# Nanobody mutations against a YlxR domain-containing protein

The target is a YlxR domain-containing protein from unclassified Armatimonadota.

Target sequence: MSEPVRRCVVCKTRRPQRELLRLRSHPQGKTLVWGHRGVGRSAYACPETCQAAMMEPARLARALKRPISPDEIPLTI

Starting nanobody, numbered sequentially along the chain: QVQLQESGGGLVQAGGSLRLSCAVSGSIVGIDDVDWYRQAPGKQRELVASLDDDGDTFYADSVKGRFTITRDNAKNTVYLQMNSLKPEDTAVYYCHASKLPSDYYDGVLHYWGQGTQVTVSS

The predicted pose of the binder on its target:
């Protein structure tokens, strides 16, 4: 019943998942999708303060456990 | 200002080992992520290994189980231990670090070394 707690990939603060931005790795391809719905390994970040820094390819690769191409990274939020 | 200097590259026989070092100088407080990249001739630079300040890691599939990234904060040095080397590991290896700015920031600071050549002969 309790909401999952996730760690921000930037500042490492642990917060309830709904309070964080979620960037989800689409299970069928090399695409990254914003949002709390859907399945797939995800990277989480604090809104406003950590959003830009989470877009680093190496940081995403670590969180998502696969190589991340710059082409997959959303240019706008 | 942070500076990175790689060392430990060279020529090695297939199946051998090397340890790359990346000396980090300057203001290293706030360095959150350290990484190794490599670029083989005619190929794009690829992420090989990554380590954050909590000990979380990533390894490319081609090196998983053979390479280990470590960080020695007392020596301000990042290492890449490379075991069971293959000719396919031949590349220039680059150390990379990123630093989060202080409380009021919009971006991440990036630092790159000059690279060190690793050549694995068959």
């Amino acid at each position: 019943m309790s909401e999952p707690v996730r760690r921000c990939v930037v500042c490492k603060t642990r917060r309830p998942q709904r309070e964080l931005l979620r960037l989800r790795s689409h299970p069928q391809g090399k695409t990254l999708v914003w949002g709390h719905r859907g399945v797939g390994r995800s990277a989480y970040a604090c809104p406003e303060t950590c959003q830009a820094a989470m877009m680093e390819p190496a940081r995403l690769a670590r969180a998502l456990k696969r190589p991340i191409s710059p082409d997959e990274i959303p240019l706008t939020i | 200002q942070v500076q990175l200097q790689e060392s430990g590259g060279g020529l090695v026989q297939a199946g051998g080992s090397l340890r790359l070092s990346c000396a980090v100088s300057g203001s290293i407080v706030g360095i959150d992520d350290v990484d190794w990249y490599r670029q083989a001739p005619g190929k794009q630079r690829e992420l090989v290994a990554s380590l954050d300040d909590d000990g979380d890691t990533f390894y490319a599939d081609s090196v998983k189980g053979r390479f280990t990234i470590t960080r020695d904060n007392a020596k301000n040095t990042v290492y890449l231990q490379m075991n069971s080397l293959k000719p396919e590991d031949t590349a220039v290896y680059y150390c990379h670090a990123s630093k989060l700015p202080s409380d009021y920031y919009d971006g991440v600071l990036h630092y790159w070394g000059q690279g060190t050549q690793v050549t694995v002969s068959s």

All structures and outcomes here were computed rather than measured, with each predicted complex judged at its binding interface.

## The nanobody's CDR loops

The first candidate changed the nanobody's serine 50 to threonine and aspartate 56 to asparagine in CDR2, and aspartate 106 to serine in CDR3. The modelled interface deteriorated. Neither it nor the starting design could be placed reliably on the target, so no contact explained the difference.

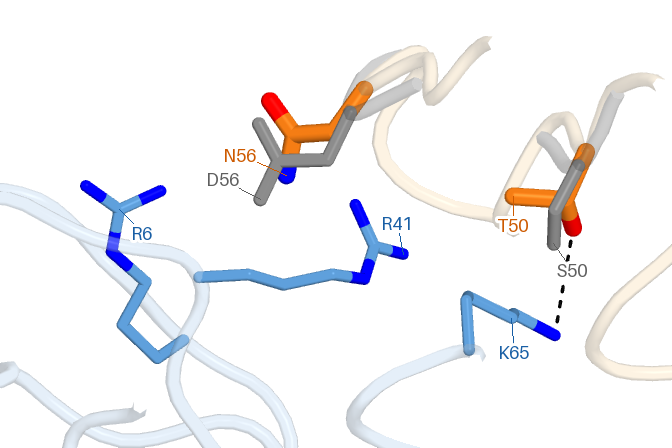
Serine 50 to threonine and aspartate 56 to asparagine near target Arg6, Arg41 and Lys65, with the old binder overlaid on the new pose (old side chains gray, new orange, target blue). These views use one predicted model apiece and draw its polar contacts as dashes; only those that persist from model to model count as bonds in the text.

Changing phenylalanine 58 to tryptophan and valine 108 to asparagine also made the modelled interface deteriorate. The larger CDR2 ring and more polar CDR3 side chain left the placement uncertain.

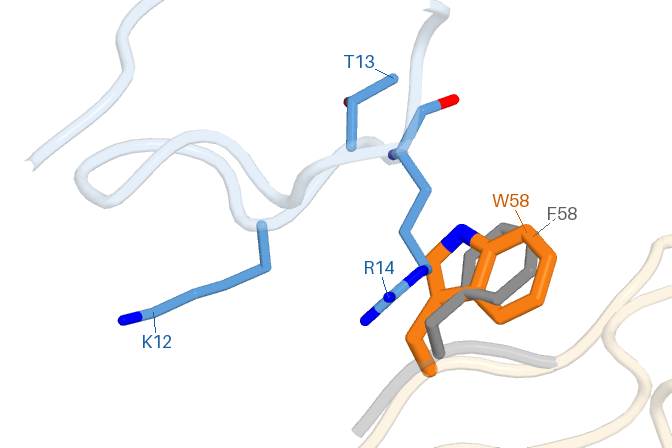
Phenylalanine 58 to tryptophan, overlaid on the new pose near target Lys12, Thr13 and Arg14.

Next came serine 50 to lysine, phenylalanine 58 to tyrosine and tyrosine 105 to phenylalanine, and the modelled interface deteriorated. Extra positive charge may be unwelcome against such an arginine-rich target, but there was no trustworthy pose to check.

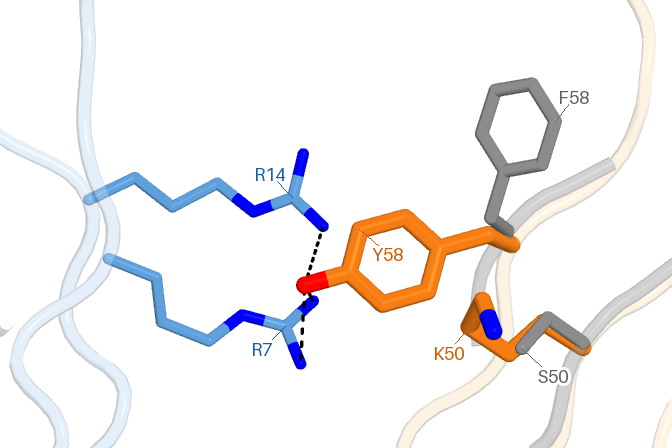
Phenylalanine 58 to tyrosine and serine 50 to lysine, overlaid on the new pose near target Arg7 and Arg14.

With aspartate 33 to tyrosine in CDR1 and leucine 100 to phenylalanine in CDR3, the modelled interface deteriorated again. The added rings yielded no dependable docking, and the starting sequence remained the working design.

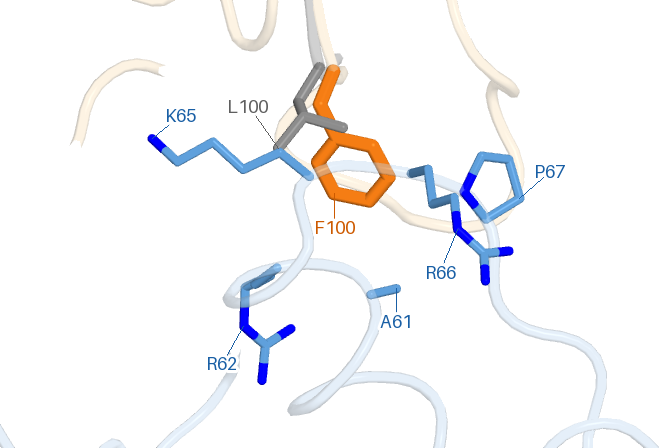
Leucine 100 to phenylalanine, overlaid on the new pose near target Ala61, Arg62 and Lys65 to Pro67.

## CDR2 and the target's basic residues

Pairing phenylalanine 58 to tyrosine with serine 98 to threonine improved the modelled interface. A credible pose emerged, with the binder's Tyr58 resting against target Ala61, Arg62 and Arg66, and its CDR3 Thr98 grazing target Glu56 and Arg59. An aromatic ring suits that surface because arginines offer flat faces and long hydrocarbon stems. Neither mutation could be credited alone, and both entered the working design.

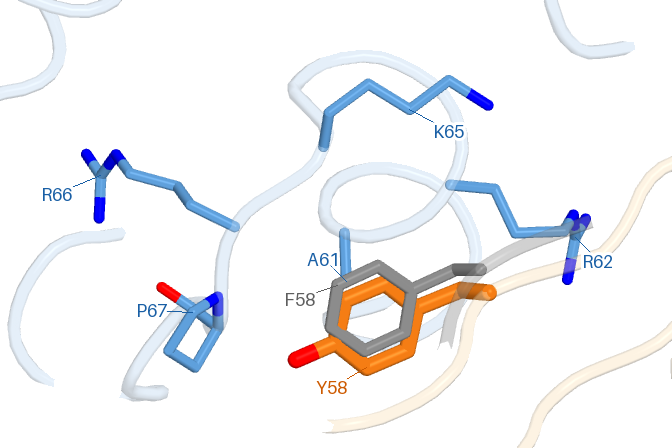
Phenylalanine 58 to tyrosine beside target Ala61, Arg62, Lys65, Arg66 and Pro67.

The following candidate carried aspartate 54 to asparagine and threonine 57 to arginine. The modelled interface deteriorated sharply, and the pose became unreliable. The binder's Asp54 had formed salt bridges with target Arg7 and Lys12, while Thr57 had brushed target Arg62 and Lys65. Removing an acid and adding a base probably both worked against this positive surface.

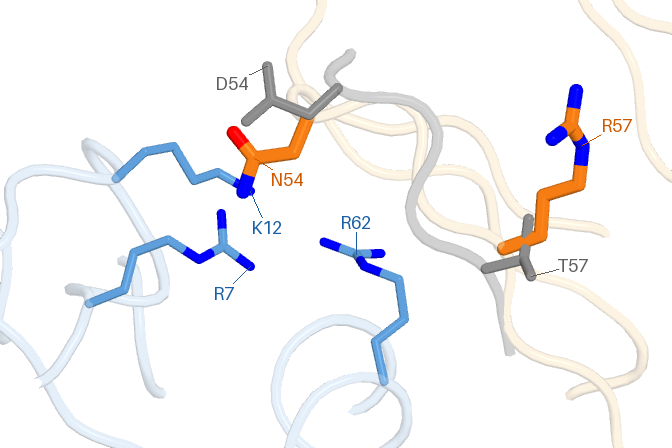
Aspartate 54 to asparagine and threonine 57 to arginine, overlaid on the earlier pose near target Arg7, Lys12 and Arg62.

Tyrosine 58 to arginine, together with histidine 110 to asparagine, caused a large deterioration in the modelled interface. The binder's ring had lain against target Ala61, Arg62 and Arg66, and its His110 had hydrogen-bonded to target Glu56. No dependable pose remained, plausibly in part because the new arginine faced like charges.

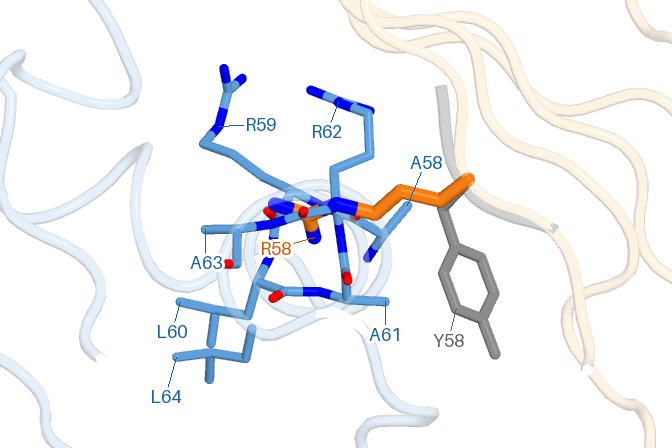
Tyrosine 58 to arginine, overlaid on the earlier pose beside target Ala58 through Leu64.

When aspartate 52 went to tyrosine and threonine 98 to methionine, the modelled interface deteriorated markedly. The binder's Asp52 had paired with target Lys12 and leaned on Arg62, while Thr98 sat at the fringe of target Glu56 and Arg59. Lost charge or added bulk could explain why the candidate no longer docked convincingly.

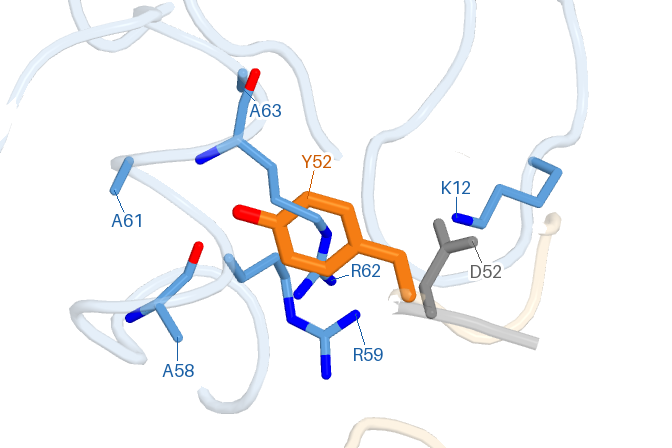
Aspartate 52 to tyrosine, overlaid on the earlier pose near target Lys12, Arg59 and Arg62.

## Around target Thr49 and Arg62

Threonine 57 to serine and tyrosine 105 to arginine improved the modelled interface greatly. The binder's Tyr105 had lacked a steady partner, whereas Arg105 lay against target Glu48 and Thr49 and made a backbone-to-backbone hydrogen bond with Thr49. Binder Ser57 only skimmed target Arg62 and Lys65, as threonine had, and binder Asp33 settled against Arg62. The new contacts suggested that CDR3 contributed most, though the mutations were not separated. This became the working design.

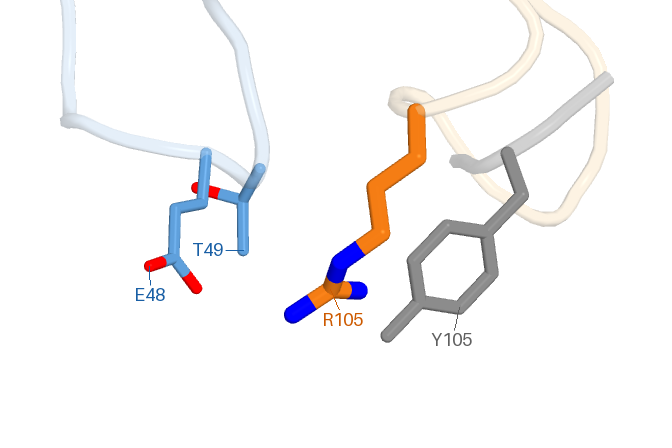
Tyrosine 105 to arginine beside target Glu48 and Thr49.

A candidate combining aspartate 33 to glutamate, serine 57 to tyrosine and tyrosine 58 to histidine saw the modelled interface deteriorate steeply. The binder's Asp33 had formed salt bridges with target Arg59 and Arg62, Ser57 had been peripheral, and Tyr58 had covered target Ala61, Arg62, Arg66 and Pro67. The pose was now uncertain, perhaps because of crowding at 33 or 57, or the smaller, more polar ring at 58.

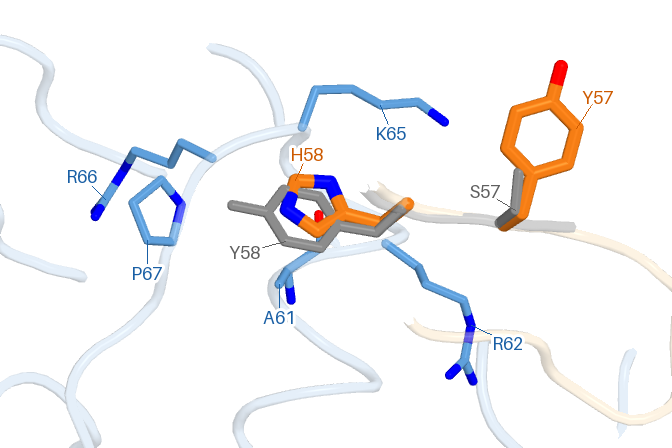
Tyrosine 58 to histidine and serine 57 to tyrosine, overlaid on the earlier pose near target Ala61, Arg62 and Lys65 to Pro67.

The same positions were then changed differently: aspartate 33 to serine, serine 57 to threonine and tyrosine 58 to phenylalanine. The modelled interface improved. The binder's Ser33 gave up the salt bridges and only grazed target Arg62, but binder Asp35 gained a bridge to Arg62, and Asp54 one to target Lys12. Neighbouring acids seemingly made up for the loss.

Binder Phe58 kept the ring's contacts and added target Lys65, Thr57 stayed peripheral, and His110 traded its hydrogen bond to target Glu56 for packing. All three mutations were carried forward, restoring the starting residues at 57 and 58.

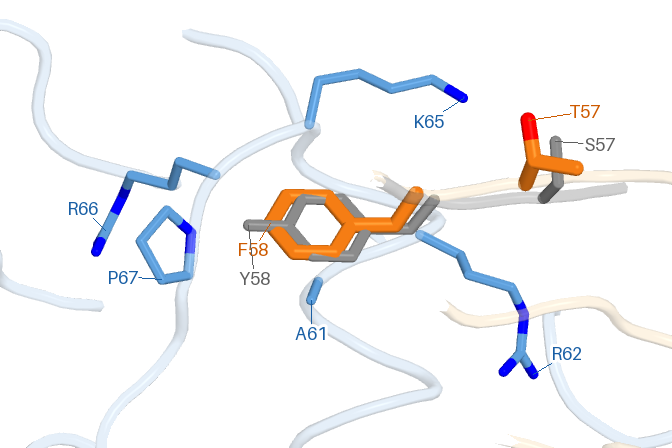
Tyrosine 58 to phenylalanine and serine 57 to threonine near target Ala61, Arg62 and Lys65 to Pro67.

Serine 50 to glycine, aspartate 54 to leucine and tyrosine 104 to arginine together made the modelled interface deteriorate severely. Glycine lost the binder's Ser50 hydrogen bond to target Arg62, and binder Asp52 lost its salt bridge to that arginine. Leucine touched target Lys12 but could not replace the ionic pairs with Arg7 and Lys12. Binder residue 104 left target Val10 and Cys11 for Cys50. Any of these losses could have mattered.

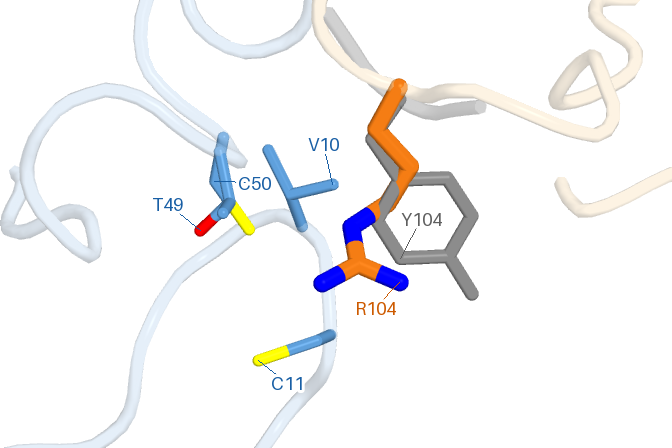
Tyrosine 104 to arginine near target Val10, Cys11, Thr49 and Cys50.

After serine 33 to threonine and serine 50 to arginine, the modelled interface deteriorated heavily, leaving no reliable pose. Both binder serines had adjoined target Arg62, with Ser50 hydrogen-bonded to it. A long, positive side chain there would likely crowd and repel that arginine.

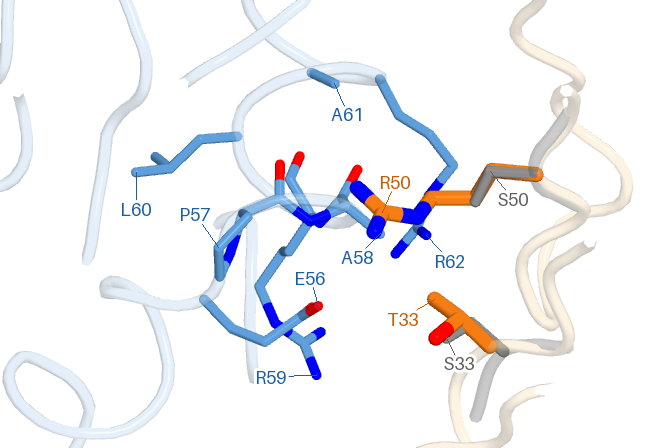
Serine 50 to arginine and serine 33 to threonine, overlaid on the earlier pose beside target Glu56 through Arg62.

## CDR3 near target Val10, Thr49 and Glu56

Phenylalanine 58 to tyrosine was tried with leucine 100 to glycine, and the modelled interface deteriorated. The binder's ring kept the same partners, but glycine lost leucine's hydrophobic contact with target Val10. Binder Tyr104 also shifted from target Cys11 to Ala53. The missing leucine seemed the likelier cause.

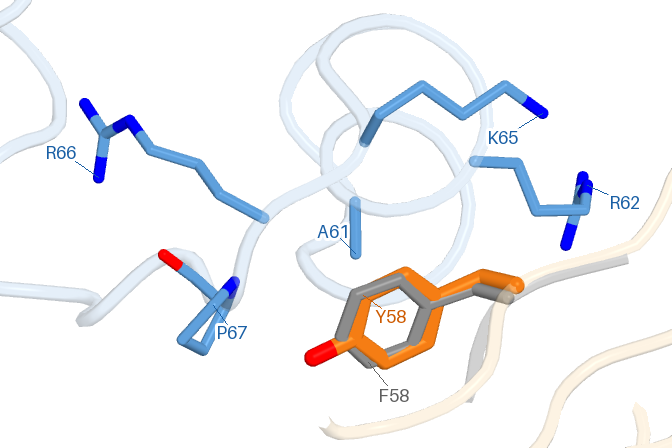
Phenylalanine 58 to tyrosine against target Ala61, Arg62, Lys65, Arg66 and Pro67.

Another candidate changed aspartate 32 to asparagine, threonine 98 to serine and glycine 107 to arginine. Here too the modelled interface deteriorated. The binder's salt bridge from 32 to target Arg59 faded to a faint touch, residue 107 lost its light contact with target Ala52 and Ala53, and Val108 came away from target Glu56. New hydrogen bonds, from binder Ser98 to Glu56 in place of packing and from Ser33 to target Arg62, apparently did not compensate.

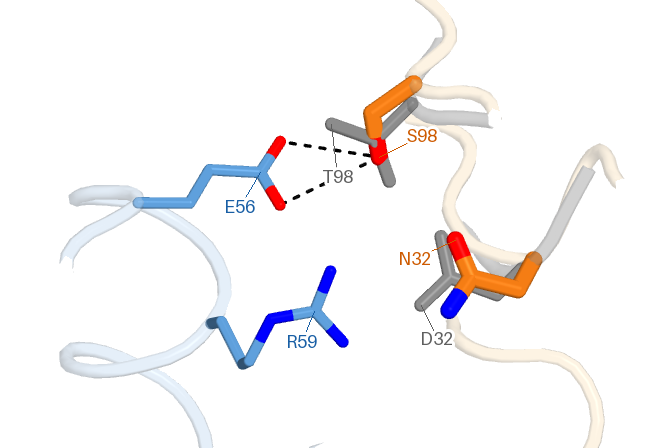
Threonine 98 to serine and aspartate 32 to asparagine near target Glu56 and Arg59.

A deterioration in the modelled interface followed arginine 105 to asparagine with valine 108 to tyrosine. The binder's Asn105 kept both the packing and the backbone hydrogen bond with target Thr49, and Tyr108 met target Ala53 and Glu56 as valine had. Binder Tyr104 gained target Cys50, while His110 lost its packing against Glu56. These modest shifts did not clearly explain the outcome.

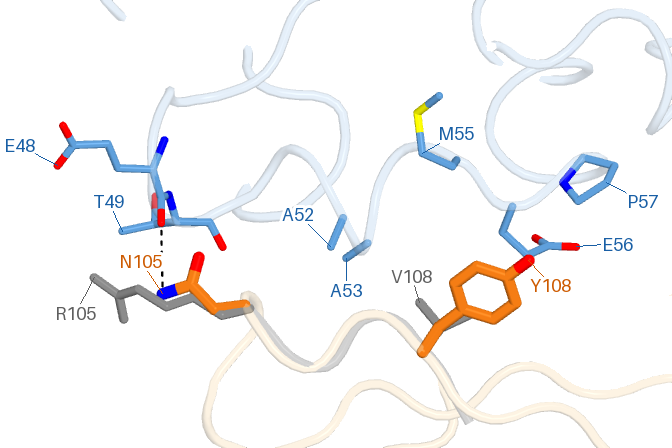
Valine 108 to tyrosine and arginine 105 to asparagine near target Glu48, Thr49, Ala52, Ala53 and Glu56.

With threonine 98 to glutamine and arginine 105 to lysine, the modelled interface deteriorated substantially. The binder's Lys105 kept the charge but touched only target Glu48, losing the Thr49 backbone bond. Binder Gln98 stayed against target Glu56 and added a hydrogen bond to Arg59. His110 switched from packing to hydrogen bonding with Glu56, and binder Asp35 no longer sat close to that like charge. These apparent gains were not enough, suggesting that the Thr49 contact mattered more.

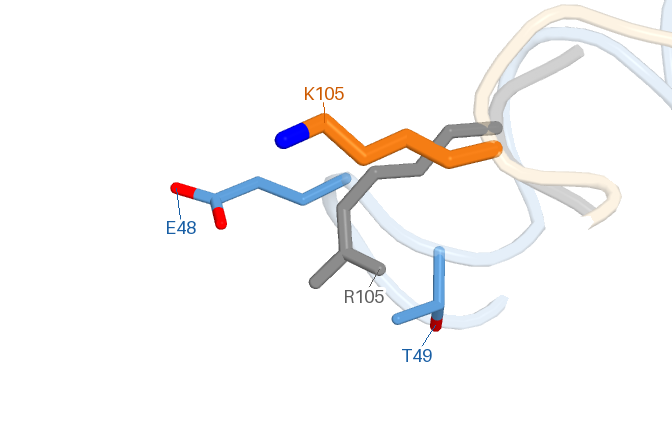
Arginine 105 to lysine beside target Glu48 and Thr49.

Leucine 100 to valine plus arginine 105 to phenylalanine made the modelled interface deteriorate considerably. The binder's shorter Val100 scarcely reached target Val10 and Arg59, and Phe105 lay against target Glu48 and Thr49 without the backbone bond. Both lysine and phenylalanine had thus lost that bond in large setbacks, while asparagine kept it in a milder one. This hinted at its importance, although each came with another mutation.

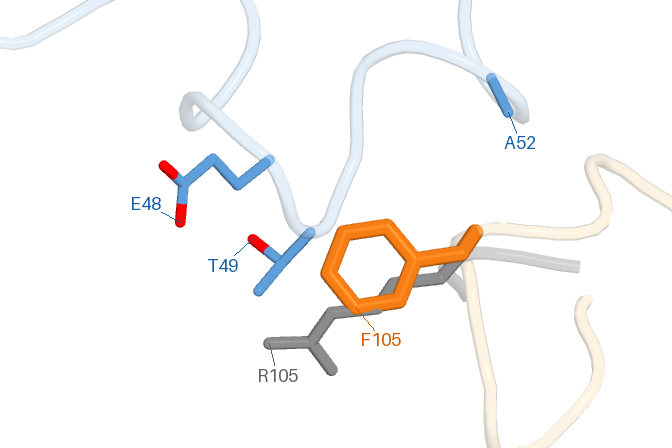
Arginine 105 to phenylalanine near target Glu48, Thr49 and Ala52.

## What the target wants from a binder

The best design overall was the working design carrying aspartate 33 to serine, serine 98 to threonine and tyrosine 105 to arginine. Its modelled interface was confidently placed and greatly improved over the start.

Final sequence: QVQLQESGGGLVQAGGSLRLSCAVSGSIVGIDSVDWYRQAPGKQRELVASLDDDGDTFYADSVKGRFTITRDNAKNTVYLQMNSLKPEDTAVYYCHATKLPSDYRDGVLHYWGQGTQVTVSS

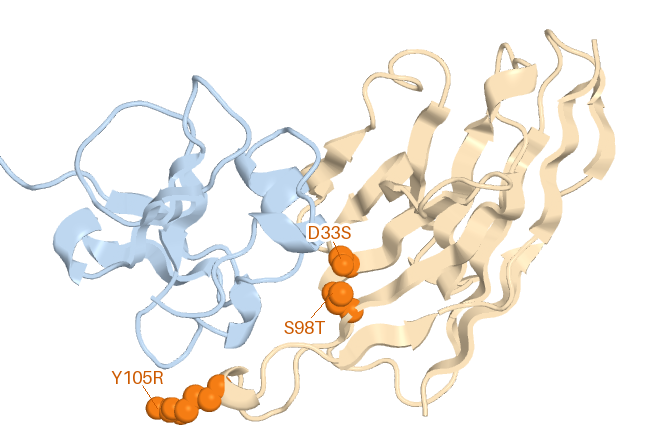
The final complex, with the target pale blue, the binder pale orange and side chains that differ from the start as orange spheres.

The predictions favored binder acids facing the target's basic residues: Asp32 for Arg59, Asp35 for Arg62, Asp52 for Lys12 and Arg62, and Asp54 for Arg7 and Lys12. Around target Arg62, they favored small serines at binder positions 33 and 50, with phenylalanine or tyrosine at 58 covering the surface from target Ala61 to Pro67. The framework's Leu47 added contact with target Ala58.

In CDR3, they favored hydrophobic contact from Leu100 and Tyr104 around target Val10 and Cys11, and Thr98, Val108 and His110 against target Glu56. Arginine was preferred at 105, with the loop's backbone bonded to target Thr49.

Since mutations always came in groups, individual preferences remain inferences. The predictions argued against adding positive charge at binder positions 50, 57 or 58, removing the acids at 32, 52 or 54, shortening Leu100, or giving up the backbone bond to target Thr49.